# Antibody Fv variants against a bacterial mRNA interferase

Target, mRNA interferase: MAMVAIKRFSVWGVDLDPTKGSEQSGFRPVLVISPDVMNNHLNTVIVAPMTTSLRGWPTRVQIEHQAKTGEVALDQIRTIDKIRLKKNMGLLETRFHRNIYSVLAEIFSK

Starting Fv, numbered sequentially along each chain: VH: QITLKESGPTLVKPTQTLTLTCTVSGFSSPDYEDNWIRQPPGKALEWLGVIYDEGETDYNAAFMSRLTITKDNSKNQVVLTMNNMDPVDTATYYCARLDFGENEPIKVYWGQGTLVTVSS VL: DIQMTQSPSSLSASVGDRVTITCKASQDISAFVAWYQQKPGKAPKLLIYDADTRATGVPDRFSGSGYGTDFTFTISSLQPEDIATYFCQQVLNDPATFGQGTKLEIK

A model of the two together, with the target as the first chain:
Amino acid sequence: MAMVAIKRFSVWGVDLDPTKGSEQSGFRPVLVISPDVMNNHLNTVIVAPMTTSLRGWPTRVQIEHQAKTGEVALDQIRTIDKIRLKKNMGLLETRFHRNIYSVLAEIFSK
Amino acid sequence: QITLKESGPTLVKPTQTLTLTCTVSGFSSPDYEDNWIRQPPGKALEWLGVIYDEGETDYNAAFMSRLTITKDNSKNQVVLTMNNMDPVDTATYYCARLDFGENEPIKVYWGQGTLVTVSS
Amino acid sequence: DIQMTQSPSSLSASVGDRVTITCKASQDISAFVAWYQQKPGKAPKLLIYDADTRATGVPDRFSGSGYGTDFTFTISSLQPEDIATYFCQQVLNDPATFGQGTKLEIK
């Protein structure tokens, strides 16, 4: 049947940190990088923030999603509670996945 | 579009092993999950387990001691094996694929289902 | 496991009526709920996902709402072909769990 719809390399809108004072809240897009088995069983997922600021660092992967250019910040990977995933923004295009795997491999499994 | 069809025996005796095959045909994205779900007569659906496109599995804890899901990508088949069948396991068994498209809604494809009766 | 408590268990209504079915989750599941229609002898059909989003090809009379623990499914104007059992499903965690269903009949 329909399983948990949190797929590796899916893009989600996440609420900005609620501890900010009077700042207007907004969604920050994140890329899910945790494996599907983890996403389906645990209360948390591992994500990388996405930004329109193009820094070009070795830990960043330039991408396009929903007609916007930006970067996946693999240097800012974090674990978040699944209930913070507010808006499903679809899967990241497959053409970017290879570079994400490559950068992850450089960071974690030399 | 994807078509799923369950095949296998419709009558099984208590203690025997059930083997059901789900044959998948048609176009699919490379990102999918194949599930086995059953529905006892007049009762709610019960999720049995999943096999991911990369081959990892996960099972409902209530069934995991006697349940195995495997696949053969060359034949586009997903196989359910369930040991030690009991009359309470009488149900319609479905396979279902979650298909994940780029920038698209999730699509869920169901097989037609096959009734498996467990009786002596 | 996350439990889904659905009500009512059965419902009888006339063509054109507004029909409302509810599900309550045993814990906060954000918007991770789906709604299905199942006609006798058939596999379930996905109508609503992410609590409020209609699946492709689903008529506008079907809608969903809710967040957290309380979810509502609505048929705005019941049609004769809507005779079916309807059920919710939580999609936050394995095992996926389902409401017991609401059998909808037309007077």
């Amino acid at each position: 049947m329909a399983m948990v719809a949190i797929k590796r390399f899916s893009v989600w809108g996440v609420d900005l940190d609620p501890t900010k004072g009077s700042e207007q809240s907004g969604f920050r897009p994140v890329l899910v990088i945790s494996p599907d088995v983890m996403n389906n069983h645990l209360n948390t997922v591992i994500v990388a923030p996405m930004t329109t600021s193009l820094r070009g660092w070795p830990t960043r992967v330039q991408i396009e999603h929903q007609a916007k250019t930006g970067e996946v910040a693999l240097d800012q990977i974090r674990t978040i509670d699944k209930i913070r995933l507010k808006k499903n923004m679809g899967l990241l295009e497959t053409r970017f996945h290879r570079n994400i795997y490559s950068v992850l491999a450089e960071i974690f499994s030399k | 579009q994807i078509t799923l069809k369950e095949s296998g025996p419709t009558l099984v005796k208590p203690t025997q092993t059930l083997t059901l095959t789900c044959t998948v045909s048609g176009f699919s994205s490379p990102d999918y999950e194949d599930n086995w779900i059953r529905q006892p007569p007049g009762k709610a659906l019960e999720w049995l387990g999943v096999i991911y496109d990369e081959g990892e599995t996960d099972y409902n804890a209530a069934f995991m001691s006697r349940l195995t899901i495997t696949k053969d990508n060359s034949k586009n088949q997903v196989v359910l094996t369930m040991n030690n069948m009991d009359p309470v396991d009488t149900a319609t068994y479905y396979c279902a694929r979650l298909d994940f498209g780029e920038n698209e809604p999730i699509k869920v494809y169901w097989g037609q289902g096959t009734l498996v009766t467990v009786s002596s | 496991d996350i439990q889904m408590t659905q009500s009512p268990s059965s419902l009888s209504a006339s063509v054109g009526d507004r029909v409302t079915i509810t599900c309550k989750a045993s814990q906060d599941i954000s918007a991770f709920v789906a709604w299905y229609q199942q006609k006798p002898g058939k596999a379930p059909k996905l109508l609503i996902y992410d609590a409020d989003t209609r699946a492709t090809g689903v008529p506008d009379r079907f809608s969903g709402s809710g967040y957290g623990t309380d979810f509502t499914f609505t048929i705005s104007s019941l049609q004769p072909e809507d005779i079916a059992t309807y059920f919710c499903q939580q999609v936050l965690n394995d095992p996926a769990t389902f409401g017991q269903g609401t059998k909808l009949e037309i007077k």

All structures and binding effects below were predicted by computation, and none was measured.

## Variant 1: heavy p.Phe100Tyr and p.Ile106Leu

Both mutations fell in CDR-H3, where Phe100 rested against target Lys7 and Ile106 had no stable contact. Carrying the pair, the binder was predicted to bind much like the starting design, which remained the reference. Tyr100 kept Lys7 and reached target Leu91, while Leu106 and light Tyr49 met target Met3. The added contacts brought no clear benefit.

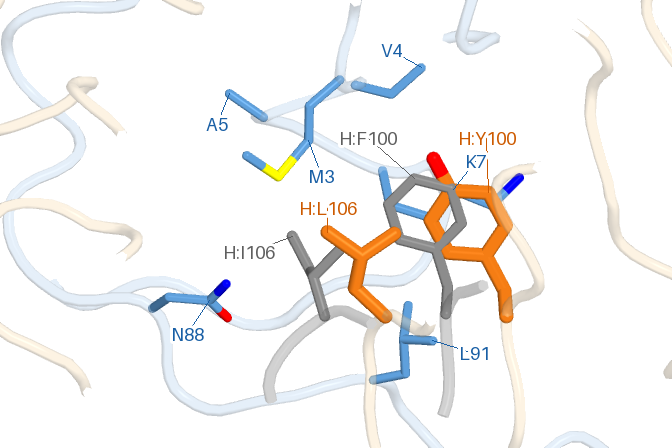
Heavy p.Phe100Tyr and p.Ile106Leu, with old side chains in gray, new ones in orange and target residues, including Met3, Lys7 and Leu91, in blue. Each close-up shows one of several predicted models, with close polar atoms joined by dashes; the description keeps to bonds found in a majority of the models.

## Variant 2: heavy p.Tyr32Leu

Tyr32 in CDR-H1 made no consistent contact with the target. After the mutation, predicted affinity was about the same. Leu32 could not be placed reliably, but the result suggested that this side chain contributed little.

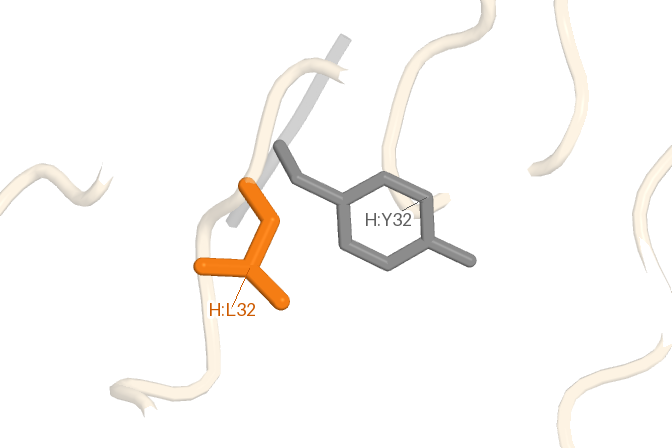
Heavy p.Tyr32Leu, with no target residue near enough to draw.

## Variant 3: heavy p.Phe100Glu and p.Asn103Leu

In CDR-H3, Phe100 lay against target Lys7, and Asn103 grazed target His65, Leu91 and Glu93. The computed verdict was that the pair destabilized binding. The pose was uncertain, so contacts could not explain the loss or assign it to either mutation. Putting an acid near a lysine was evidently no guarantee of a gain.

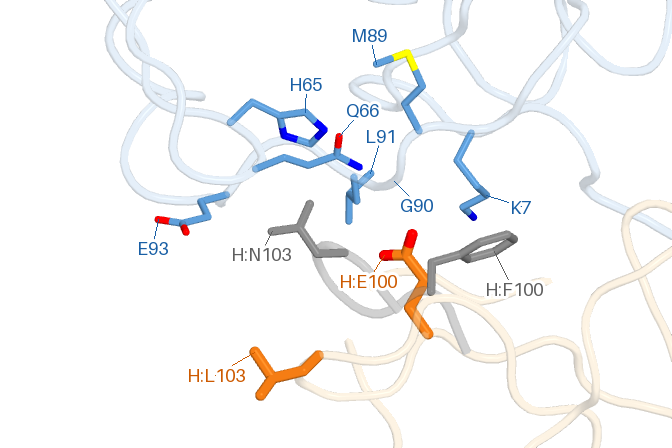
Heavy p.Phe100Glu and p.Asn103Leu near target Lys7, His65, Leu91 and Glu93.

## Variant 4: light p.Ser30Lys

Ser30 in CDR-L1 sat against target Ile83. Owing to the mutation, the complex was predicted to weaken. No dependable pose emerged, though a long, charged side chain may have fitted poorly beside Ile83 and the nearby target Lys82 and Lys86.

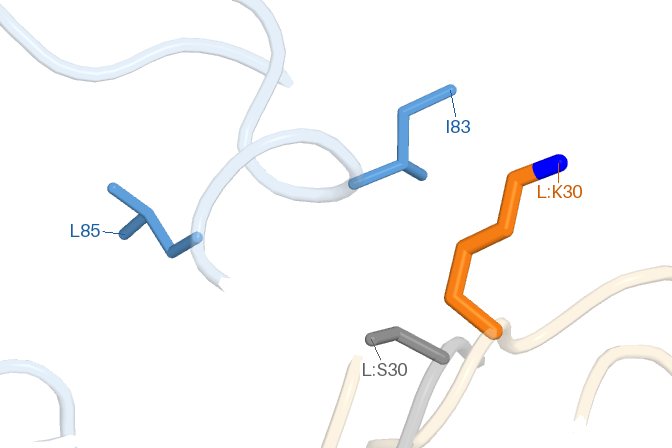
Light p.Ser30Lys beside target Ile83 and Leu85.

## Variant 5: heavy p.Leu98Asp and light p.Asp50Asn

Heavy Leu98 in CDR-H3 contacted target Met3, while light Asp50 in CDR-L2 only brushed target Asn88. Carrying both mutations, the binder was expected to bind about as well as the reference, still the starting design. The geometry was too uncertain to show how a charge was tolerated near methionine, or whether the two effects cancelled.

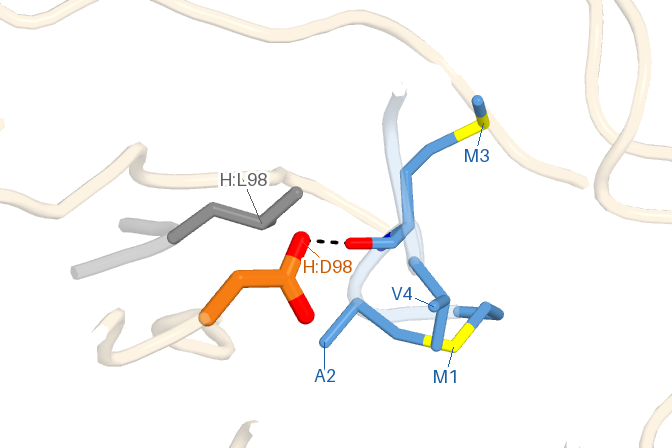
Heavy p.Leu98Asp with target Met1, Ala2, Met3 and Val4.

## Variant 6: heavy p.Ile106Pro and light p.Phe32Leu

Heavy Ile106 had no settled partner, and light Phe32 in CDR-L1 leaned on target Ile6, Trp12 and Leu85. After these mutations, predicted affinity was higher, and this variant became the reference.

Pro106 met target Val4, and Leu32 kept Ile6 and Trp12 but released Leu85. Heavy Asn35 gained target Met1 and light Asp50 gained target Asn88, while light Ser30 lost target Ile83. Proline restricts the backbone and may have held CDR-H3 in a useful shape, although neither mutation was tested alone.

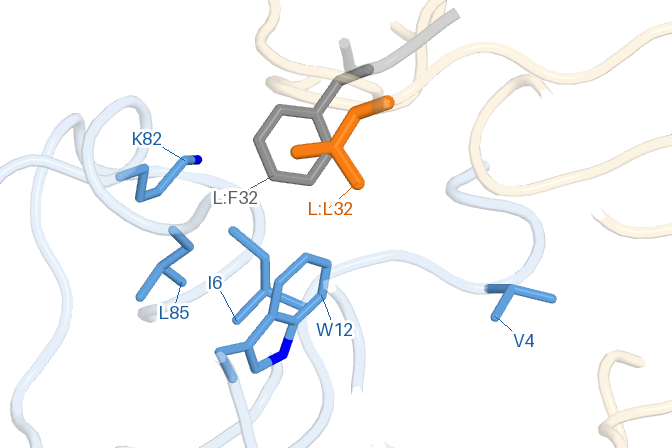
Light p.Phe32Leu near target Ile6, Trp12 and Leu85.

## Variant 7: heavy p.Glu33Tyr

Glu33 in CDR-H1 held its negative charge close to target Asp36. The prediction classed this mutation as strongly stabilizing for binding, and it was carried into the reference.

The pose shifted. Tyr33 lay against target Ala5, Lys7 and Asp36, and hydrogen-bonded to Asp36, Asn40 and the Ile6 backbone. Heavy Asp31 also escaped its unfavorable proximity to Asp36 and settled against target Lys7 and Leu91. The likely explanation was that tyrosine removed a repulsion while supplying a ring for packing and a hydroxyl able to both donate and accept hydrogen bonds.

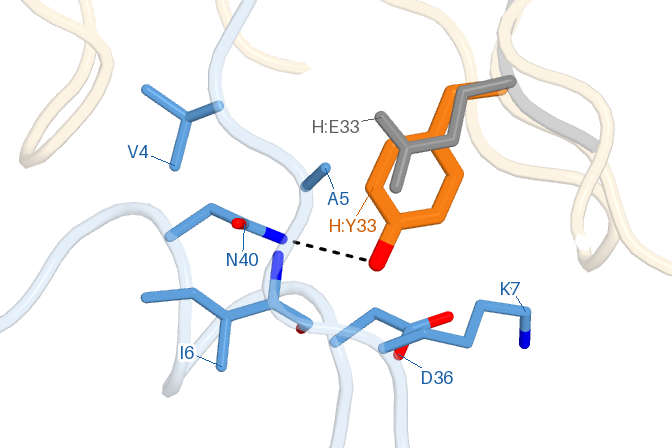
Heavy p.Glu33Tyr with target Ala5, Ile6, Lys7, Asp36 and Asn40, the old binder overlaid on the new pose.

## Variant 8: heavy p.Asp31Glu and p.Pro105Leu

Asp31 in CDR-H1 touched target Lys7 and Leu91, and Pro105 in CDR-H3 skimmed target Asn88 and Gly90. Owing to this pair, the modelled complex weakened greatly.

Glu31 formed a salt bridge with Lys7, but heavy Asp53 lost its own bridge to that lysine. Leu105 found no lasting contact, heavy Tyr33 lost target Ala5, and heavy Phe100 lost Leu91. One salt bridge apparently just replaced another, and removing proline may have loosened the loop. Either mutation could have dominated.

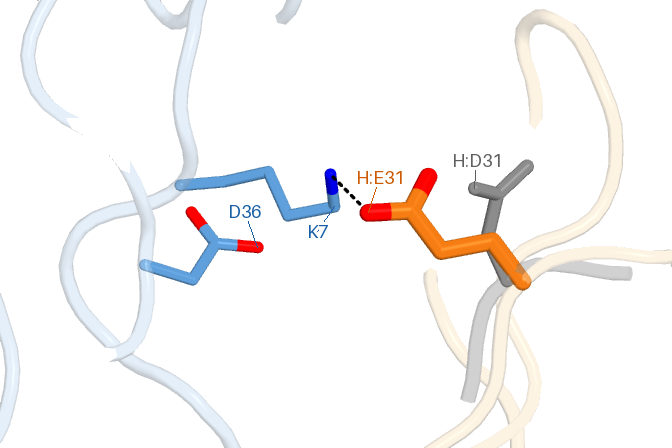
Heavy p.Asp31Glu with target Lys7 and Asp36, the old binder overlaid on the new pose.

## Variant 9: heavy p.Asn103Gly

In the reference, Asn103 in CDR-H3 hydrogen-bonded to target His65, Gln66, Glu93 and the Leu91 backbone. Carrying glycine here, the binder was predicted to bind like the reference, so asparagine stayed. The Gly103 backbone still bonded to Gln66 and Leu91, and light Asp94 gained packing against target Asn40. The useful interactions at position 103 probably came mostly from the main chain.

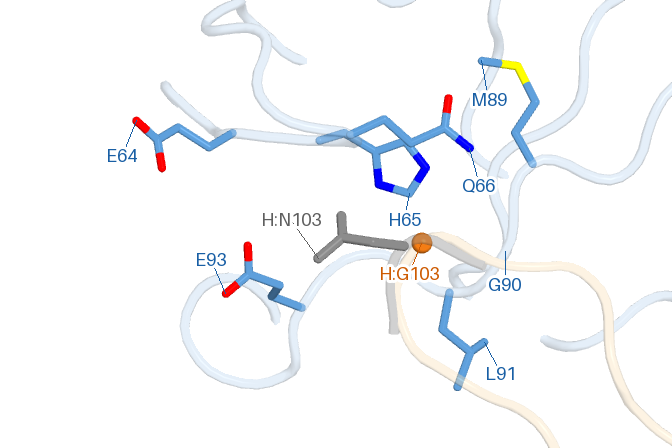
Heavy p.Asn103Gly near target His65, Gln66, Leu91 and Glu93.

## Variant 10: heavy p.Glu104Met and p.Pro106Leu

In CDR-H3, Glu104 lightly touched target Met89, Gly90 and Leu91, while Pro106 now rested on target Met1 and Asn88. After both mutations, computed affinity was far lower.

Met104 contacted Gly90 and Leu106 contacted target Val4, but the pose moved. Heavy Asp31 left target Lys7 and Leu91, and heavy Tyr33 lost its bond to the target Ile6 backbone. A reshaped CDR-H3 may thus have disturbed CDR-H1, though the share of each mutation was unresolved.

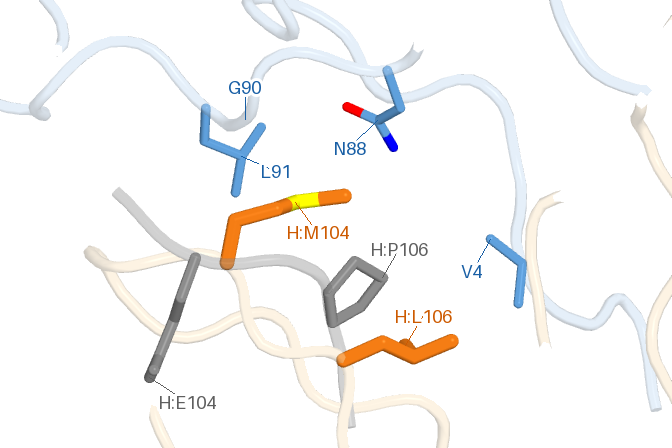
Heavy p.Glu104Met and p.Pro106Leu with target Val4, Asn88, Gly90 and Leu91, the old binder overlaid on the new pose.

## Variant 11: heavy p.Tyr33His

Tyr33 packed against target Ala5, Lys7 and Asp36 and bonded to Ile6, Asp36 and Asn40. The computed verdict on histidine was that it destabilized binding. His33 retained Lys7 and the Asp36 hydrogen bond but lost the other partners, and CDR-H3 gave up backbone bonds to target Gln66 and Leu91. The shorter ring presumably could not reach everything the tyrosine hydroxyl had.

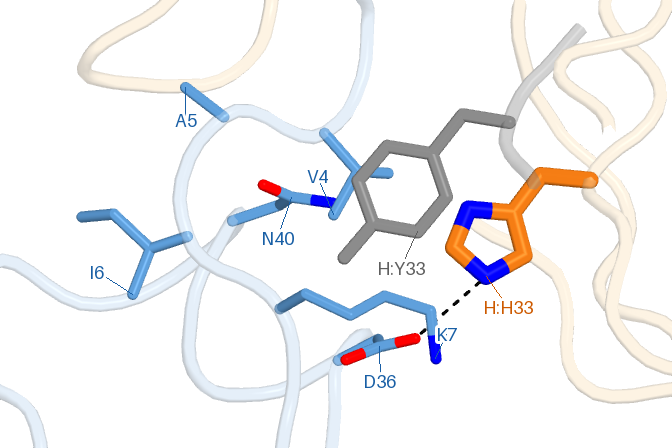
Heavy p.Tyr33His among target Ala5, Ile6, Lys7, Asp36 and Asn40.

## Variant 12: heavy p.Tyr33Leu and light p.Ala96Gln

Heavy Tyr33 linked the target's Ala5 to Lys7 stretch with its helical Asp36 and Asn40. Light Ala96 in CDR-L3 scarcely reached target Met3 and Val4. With these mutations, the complex was predicted to weaken.

Leu33 kept only Ala5, and Gln96 touched target Ala2. The light chain gained other contacts, but heavy Tyr52 came away from target Asp36 and Val37. Leucine's inability to form side-chain hydrogen bonds was a plausible cause, although Gln96 may have contributed.

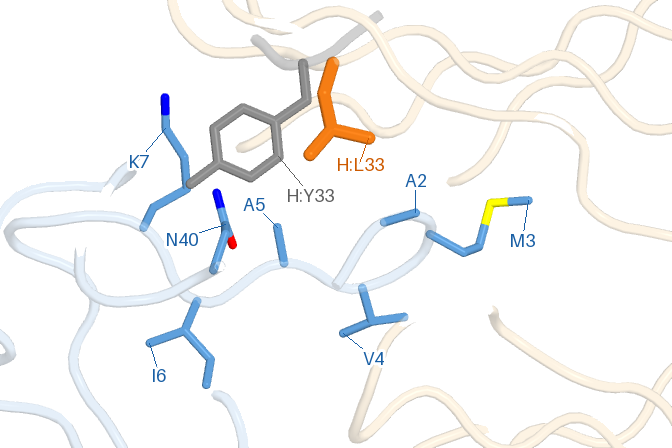
Heavy p.Tyr33Leu near target Ala5, Ile6, Lys7 and Asn40.

## Variant 13: heavy p.Leu98Asp and light p.Asp28Thr

Heavy Leu98 sat among target Ala2, Met3 and Ala5, and light Asp28 in CDR-L1 touched target Ile83. Carrying this pair, the binder was expected to bind worse than the reference.

Thr28 kept Ile83. Asp98 contacted only Met3, bonding to its backbone, while heavy Asp31 and Tyr33 lost packing contacts. Placing a carboxylate among nonpolar groups may have been costly. Since variant 5 had tolerated Asp98, any such cost probably depended on the surrounding interface or the accompanying mutation.

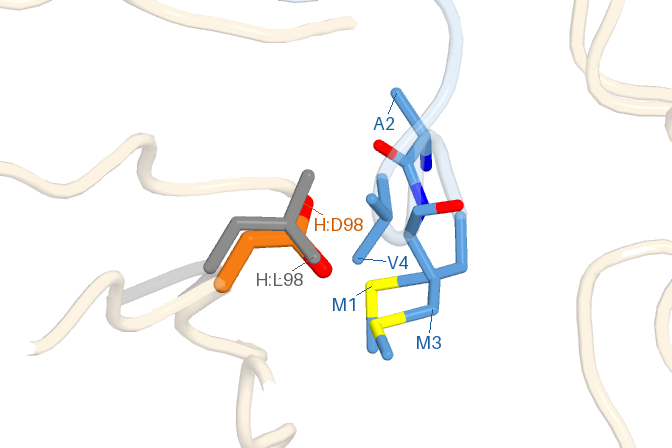
Heavy p.Leu98Asp with target Met1 through Val4, the old binder overlaid on the new pose.

## Variant 14: heavy p.Pro106Trp

Pro106 contacted target Met1 and Asn88. After the mutation, predicted affinity was lower. Trp106 touched Asn88 and target Ala5, but heavy Asp31 lost target Lys7 and heavy Phe100 lost target Leu91. This single mutation supported the idea that a compact, constrained residue here helped neighboring contacts stay seated.

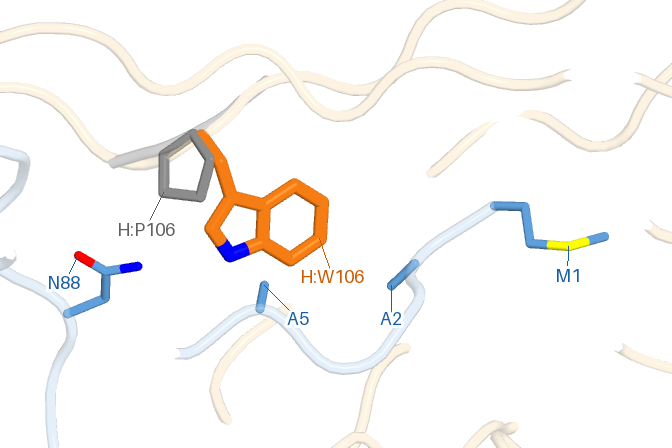
Heavy p.Pro106Trp beside target Met1, Ala2, Ala5 and Asn88.

## Variant 15: light p.Ala96Ile

Ala96 made only glancing contact with target Met3 and Val4. The prediction classed isoleucine as roughly neutral for binding, and the reference stood. Ile96 just grazed target Ala2, with minor gains and losses elsewhere, so the extra bulk apparently found little to grip.

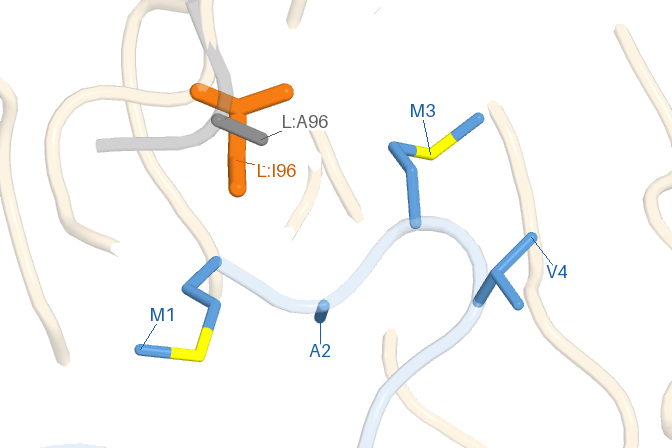
Light p.Ala96Ile near target Met1 through Val4.

## Variant 16: heavy p.Leu98Val and light p.Asp94Asn

Heavy Leu98 touched target Ala2, Met3 and Ala5. Light Asp94 in CDR-L3 contacted target Val4 and shared a backbone hydrogen bond with target Asn40. Owing to the two mutations, the modelled complex strengthened, and both entered the reference.

Val98 kept Met3. Asn94 preserved the earlier contacts and added packing against Asn40, and light Val91 gained Val4. A smaller hydrophobe may have given the target's N-terminus room, and a neutral amide may have been easier to bury than a carboxylate. The gain could be credited only to the pair.

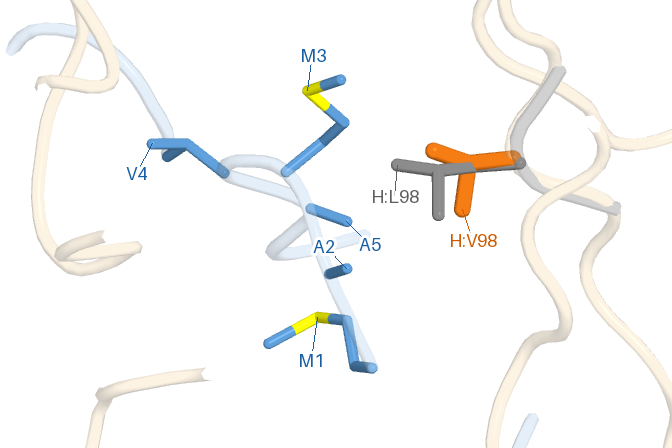
Heavy p.Leu98Val with target Met1 through Ala5.

## Variant 17: heavy p.Gly101Tyr

Gly101 in CDR-H3 formed a backbone-to-backbone hydrogen bond with target Leu91. Carrying tyrosine, the binder was predicted to bind better than the reference and replaced it.

Tyr101 kept that bond and added no contact of its own. Heavy Val108 gained target Met3 and light Tyr36 bonded to the target Ala2 backbone, while light Leu32 lost target Trp12 and light Gln89 lost Met3. These exchanges did not clearly explain the gain, though replacing a flexible glycine may have steadied the loop.

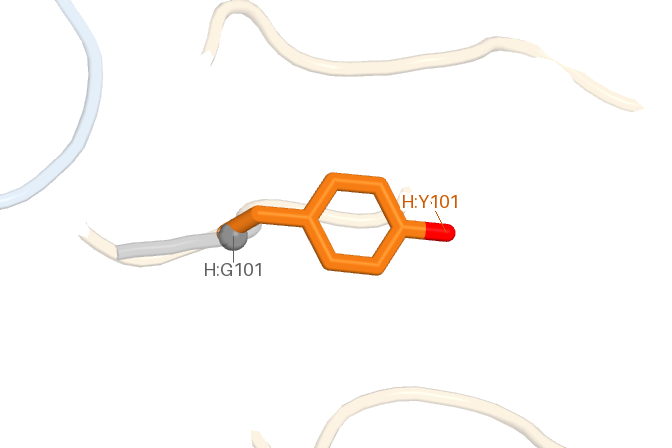
Heavy p.Gly101Tyr, with no target residue near enough to draw.

## The best design and what the target favors

Variant 17 was the best overall, with a confidently modelled interface and far better predicted binding than the start. It carried heavy p.Glu33Tyr, p.Leu98Val, p.Gly101Tyr and p.Ile106Pro, plus light p.Phe32Leu and p.Asp94Asn.

Final Fv: VH: QITLKESGPTLVKPTQTLTLTCTVSGFSSPDYYDNWIRQPPGKALEWLGVIYDEGETDYNAAFMSRLTITKDNSKNQVVLTMNNMDPVDTATYYCARVDFYENEPPKVYWGQGTLVTVSS VL: DIQMTQSPSSLSASVGDRVTITCKASQDISALVAWYQQKPGKAPKLLIYDADTRATGVPDRFSGSGYGTDFTFTISSLQPEDIATYFCQQVLNNPATFGQGTKLEIK

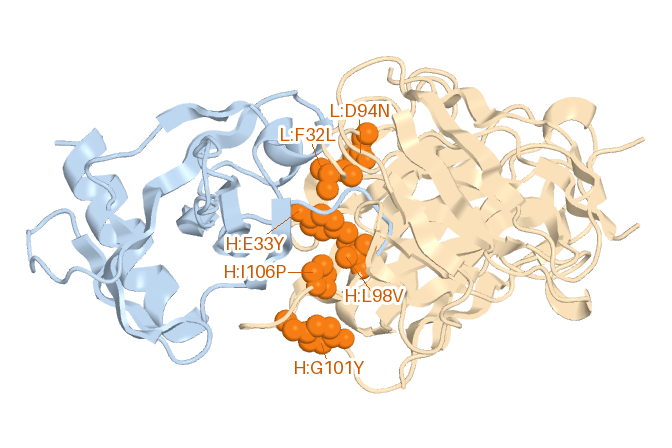
The final complex, with the target in pale blue, the binder in pale orange and side chains that differ from the start as orange spheres.

The predictions most clearly favored tyrosine at heavy 33, packing on target Ala5 and Lys7 while bonding to Ile6, Asp36 and Asn40. Around it, the best design kept heavy Asp31 and Asp53 at Lys7, and heavy Tyr52 against the target helix.

The target's nonpolar N-terminus appeared to suit compact hydrophobes, with valine at heavy 98 and proline at heavy 106, although each arrived with a second mutation. Along target Gln66 and Leu91, backbone hydrogen bonds seemed to matter most: heavy 103 could spare its side chain, while heavy 101 did better as tyrosine than as glycine. On the light chain, the favored design kept a small Ser30 beside target Ile83 and used neutral amides at 93 and 94 to meet target Asn40, Asn43 and Lys82.

The predictions argued against glutamate or histidine at heavy 33, tryptophan at heavy 106 and lysine at light 30. Paired mutations also suggested caution about replacing heavy Pro105 or putting acids at heavy 98 and 100. Overall, they favored preserving the CDR-H1 and CDR-H3 contacts around target Lys7 and Leu91 over adding new ones at their expense.